Interviewer: The target is a bacterial NlpC/P60 domain-containing protein.

Target sequence: MNRFKRYIAMAALASFISAGSAMTSMASTKVTKNTAAWVEEAKKQEEEAKAAEEAKAAEEAAAAAAAEAAAAQKASVRQQVVDYALSFVGGRYVWGGTDPHSGADCSGFTRYILSHAGGVSISRSSAEQAGEGRTVTADSMQPGDLLFYSKGGGVNHVAMYIGNGQVVHASSSKTGIIVSAWNYRTPVRIASYLN

Starting minibinder: MSIYEELDEAVDAYFENPSPEAVAAVIAIAERILAEDEEELEEEEDEDIEMFIADLRGPIAHLKAGKVSNSVWDFLINLAIDDEEQ

Designer: The interfaces are computer models, and every effect on binding is predicted from them rather than measured.

Interviewer: What does the binder swap D55N do?

Designer: Predicted binding is essentially unchanged, so the starting design stays the running best. D55, in the binder's third helix, forms a salt bridge with target R92. Neutral asparagine instead hydrogen-bonds to the backbone of target Y93 and W95 and rests against V94 and S173. The gains and losses may roughly cancel.

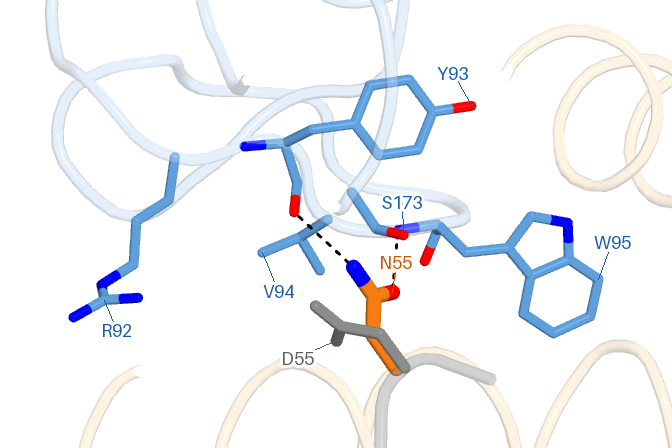
Binder swap D55N near target R92, Y93 and W95, with the old side chain gray, the new one orange and target residues blue. The close-ups each come from a single predicted structure, whose polar contacts are dashed; only those that persist from model to model count as bonds in the text.

Interviewer: And M51N, in the same helix?

Designer: It is predicted to strengthen binding and becomes the running best. Both side chains lie against target R92. A small polar amide may suit that charged neighbor better than greasy methionine, though no new bond appears to explain the gain.

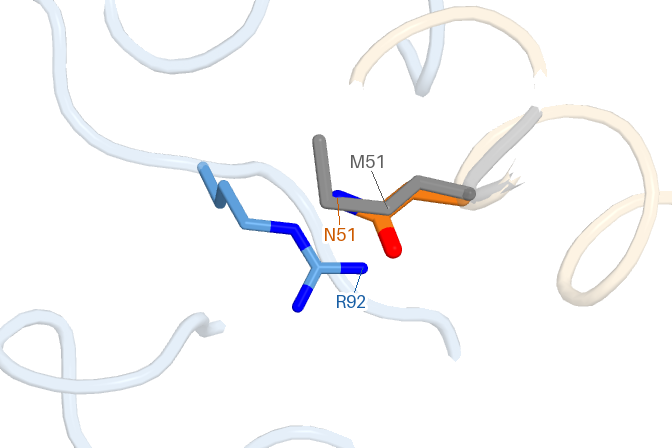
Binder swap M51N beside target R92.

Interviewer: How does D74Y fare?

Designer: This mutant is predicted to weaken binding sharply and is discarded. From the fourth helix, D74 hydrogen-bonds to target Y93 and H157 and sits against C106 and N156. With tyrosine, no reliable bound arrangement emerges, perhaps because the ring is too bulky for that space.

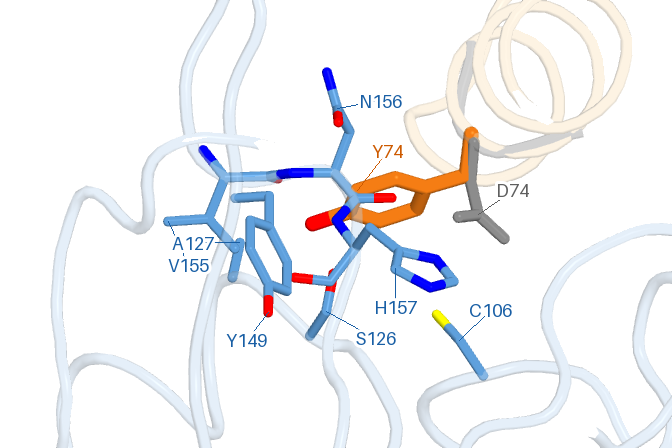
Binder swap D74Y overlaid on the earlier design's pose, near target C106, N156 and H157.

Interviewer: What about F15H/W73Y?

Designer: The pair is predicted to weaken binding severely, leaving the binder's placement uncertain, so neither swap is kept. F15, in the first helix, covers target K151, G152 and G153, while W73, in the fourth, only grazes target N156. Histidine is more polar than phenylalanine and tyrosine is smaller than tryptophan, but their effects can't be separated here.

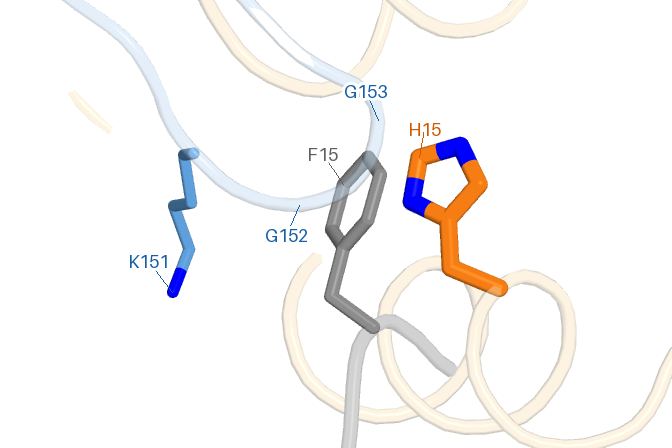
Binder swap F15H beside target K151, G152 and G153.

Interviewer: What happens to D55N with N51 in place?

Designer: Now it is predicted to weaken binding, and D55 stays. The aspartate has a salt bridge to target R92 and a hydrogen bond to S173. Asparagine trades these for bonds to the backbone of target Y93 and W95, while binder S71 stops nestling against W95. The exchange seems less favorable in this background.

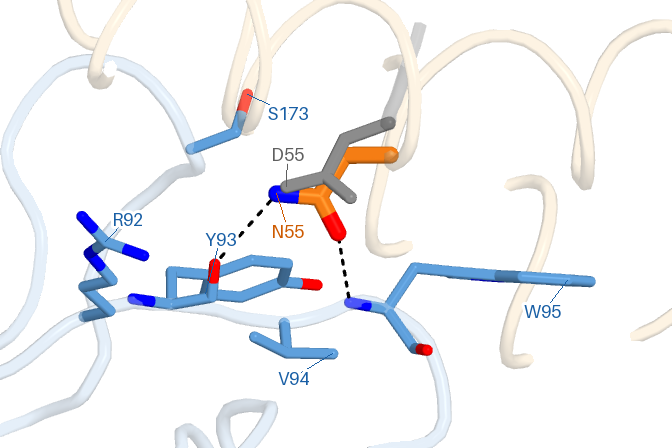
Binder swap D55N among target R92, Y93, W95 and S173.

Interviewer: And S71V/I77Q, both in the fourth helix?

Designer: Together they are predicted to weaken binding greatly and are dropped. S71 lies against target W95 and hydrogen-bonds to it through its own backbone, while I77 leans on target K151. The mutant has no dependable docked position. Branched valine might crowd the tryptophan, or polar glutamine might fit the lysine's hydrocarbon stem poorly.

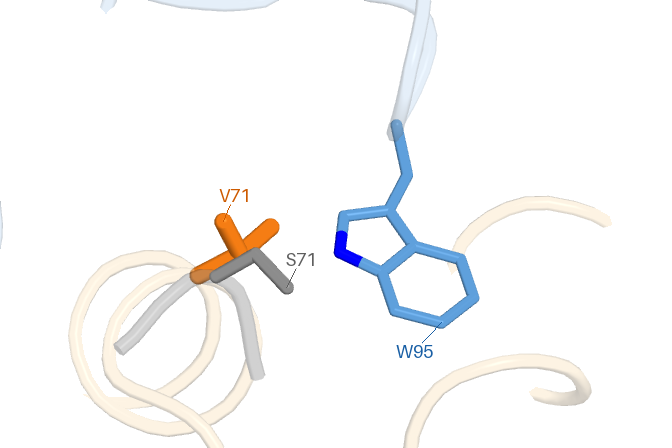
Binder swap S71V overlaid on the earlier design's pose, beside target W95.

Interviewer: What does S71L do alone?

Designer: Leucine is predicted to weaken binding, so serine remains. The backbone hydrogen bond to target W95 survives, but the close packing goes. Farther along, binder N78 and I81 lose contacts with target Y184, which suggests that the larger side chain shifts the helix.

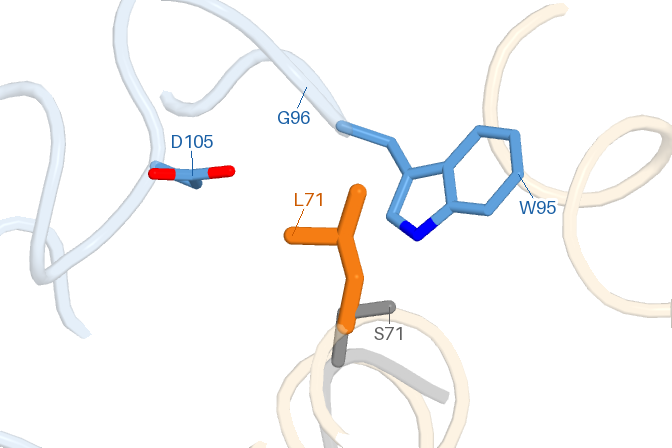
Binder swap S71L near target W95, G96 and D105.

Interviewer: How about F75L?

Designer: It is predicted to weaken binding drastically and is set aside. F75, in the fourth helix, fits against target Y93, W95 and S173. With leucine, the model finds no convincing complex. Those aromatic neighbors probably need a broad, flat ring, which hydrophobicity alone can't replace.

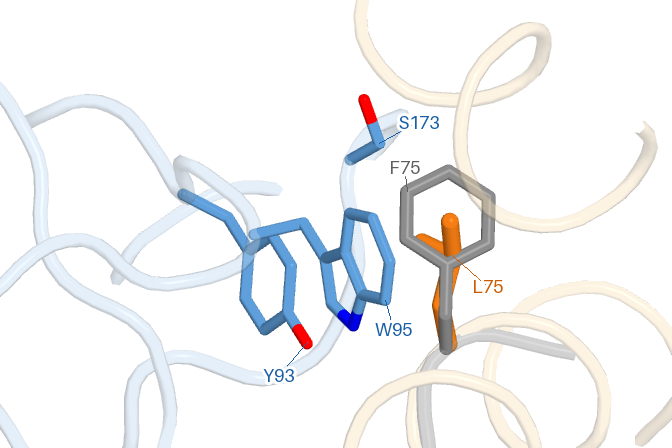
Binder swap F75L overlaid on the earlier design's pose, among target Y93, W95 and S173.

Interviewer: And P59Q?

Designer: Glutamine is predicted to weaken binding steeply, so proline stays. P59, in the third helix, rests on target W95, and the mutant can't be placed with confidence. Proline's compact ring often stacks well on tryptophan, and a flexible polar chain may lose that fit or alter the helix's shape.

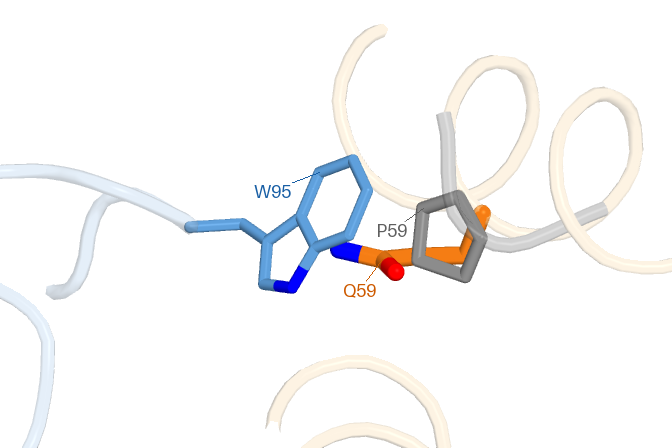
Binder swap P59Q overlaid on the earlier design's pose, beside target W95.

Interviewer: What comes of F75Y/D83H?

Designer: The pair is predicted to strengthen binding and joins M51N in the running best. Y75 keeps the ring contacts with target Y93, W95 and S173 and adds a hydrogen bond to S173. In the binder's tail, D83 has no consistent partner, whereas H83 touches target K174. Binder D55 also exchanges its salt bridge to target R92 for contacts with V94 and W95. Either swap, or both, could supply the gain.

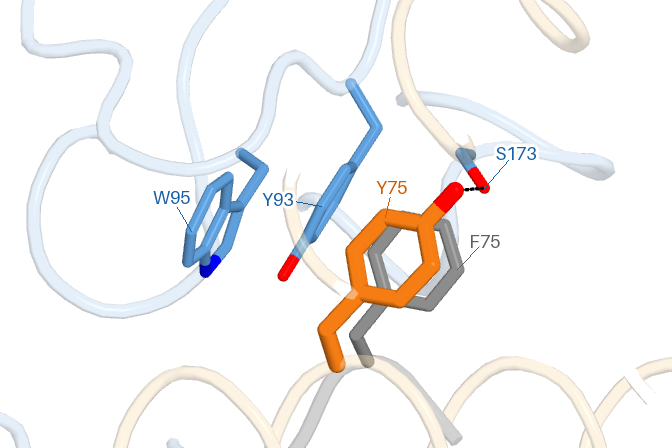
Binder swap F75Y among target Y93, W95 and S173.

Interviewer: How does D55N behave in this background?

Designer: Here it is predicted to weaken binding by a large margin and is rejected. D55 lies against target V94 and W95 and bonds to the W95 backbone. Asparagine keeps that bond and adds one to the Y93 backbone, but packs against S173 instead of W95, and binder L79 leaves target K174. These changes don't readily explain so large a drop, but the swap's effect evidently depends on the surrounding sequence.

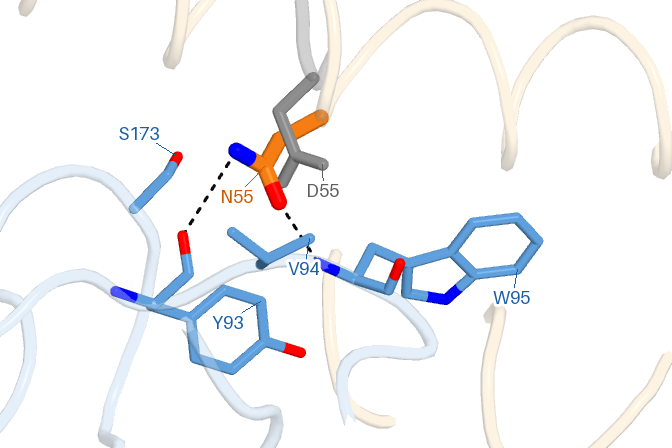
Binder swap D55N near target Y93, V94, W95 and S173.

Interviewer: What about D37W, in the second helix?

Designer: It is predicted to weaken binding heavily and isn't kept. In the running best, D37 forms a salt bridge with target K174, while tryptophan finds no lasting contact. Binder D55 also loses its hold on target V94 and W95. Binder D74 gains hydrogen bonds to target Y93 and H157, apparently without making up the loss.

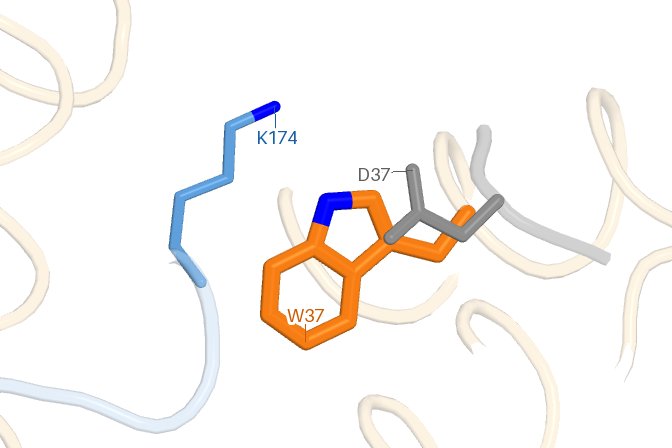
Binder swap D37W near target K174.

Interviewer: And D37S?

Designer: Serine is predicted to weaken binding too, though less, so D37 remains. The salt bridge to target K174 again disappears, and binder F52 comes away from that lysine. Since both a large and a small neutral residue do worse, the negative charge probably matters.

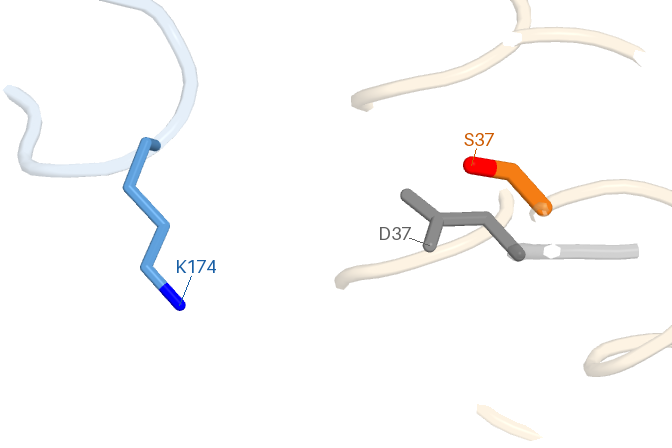
Binder swap D37S near target K174.

Interviewer: What does I77L do?

Designer: This swap is predicted to weaken binding and is left out. Isoleucine touches both target K151 and N156, while leucine keeps only K151. The two are the same size, so the position of the branch likely decides the fit.

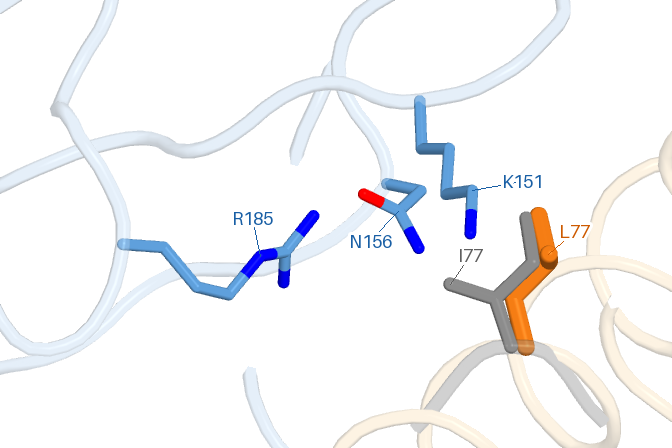
Binder swap I77L near target K151, N156 and R185.

Interviewer: And I81L, a turn farther along?

Designer: Predicted binding hardly moves, and the running best keeps I81. Either residue lies against target R185, whose long, flexible side chain may accommodate both shapes.

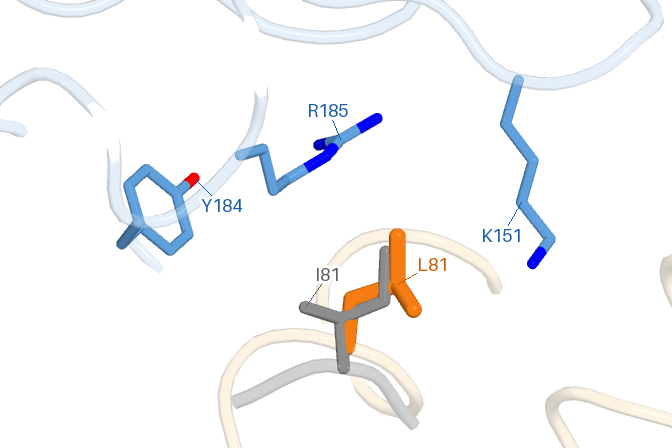
Binder swap I81L near target K151, Y184 and R185.

Interviewer: How does D82E fare?

Designer: It is predicted to strengthen binding and enters the running best. Just past the fourth helix, D82 hydrogen-bonds to target S171, S172 and T175. Glutamate keeps bonds to S171 and, through its backbone, S172. It gives up T175 but gains a hydrogen bond to Y184 and a salt bridge with R185, which the extra carbon probably brings within reach. Binder E85 also settles against target I178.

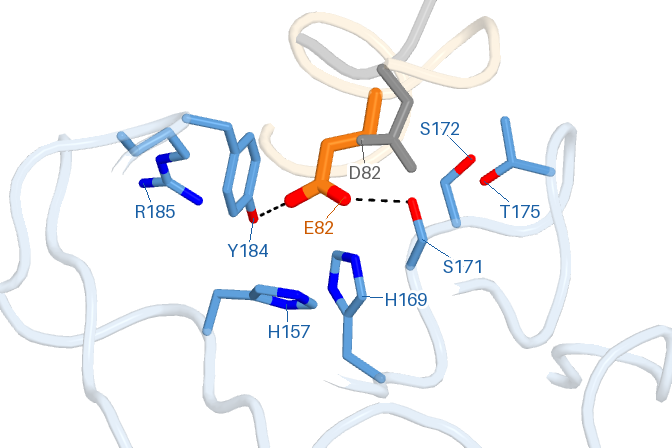
Binder swap D82E among target S171, S172, T175, Y184 and R185.

Interviewer: What about D55S?

Designer: The mutant is predicted to weaken binding, so aspartate stays. D55 packs against target V94 and W95 and bonds to the W95 backbone, whereas serine merely brushes S173. It seems too short to reach that loop.

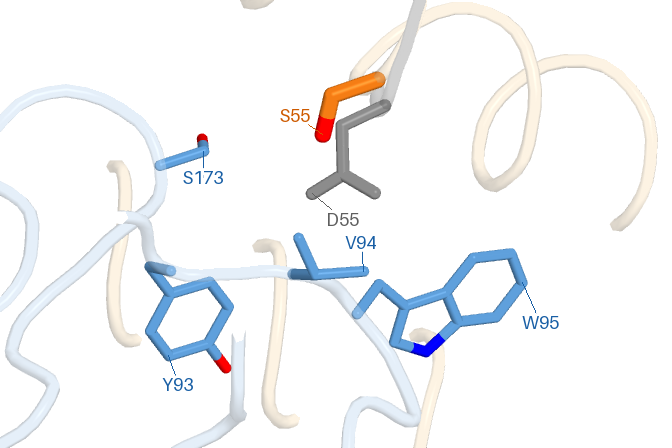
Binder swap D55S near target V94, W95 and S173.

Interviewer: Which design is best overall?

Designer: M51N/F75Y/D82E/D83H, which has a confidently modelled interface and is predicted to bind far more strongly than the start.

Its sequence is: MSIYEELDEAVDAYFENPSPEAVAAVIAIAERILAEDEEELEEEEDEDIENFIADLRGPIAHLKAGKVSNSVWDYLINLAIEHEEQ

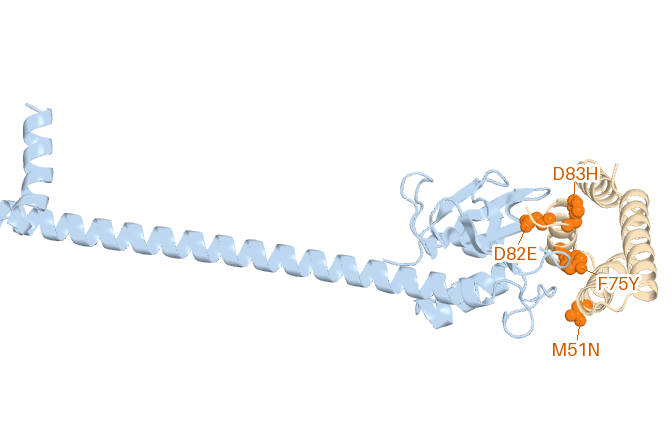
The final complex, with the target pale blue, the binder pale orange and side chains that differ from the start as orange spheres.

Interviewer: So what does this target want from a binder?

Designer: The predictions favor a close fit around target W95, with proline at binder position 59, small serine at 71, aspartate at 55 and an aromatic ring at 75. The best design has tyrosine there, although that swap only appears together with H83.

They also favor acids facing the target's basic residues: binder D37 at K174, and the longer E82 at R185. Binder D8 and D12 pair with target K151, though neither is varied. Asparagine is preferred over methionine at 51, and isoleucine over leucine at 77, while 81 accepts isoleucine or leucine.

The changes to avoid are bulk at 71 or 74, glutamine at 59, loss of the ring at 75, neutral replacements at 37 or 55, and the pairs F15H/W73Y and S71V/I77Q.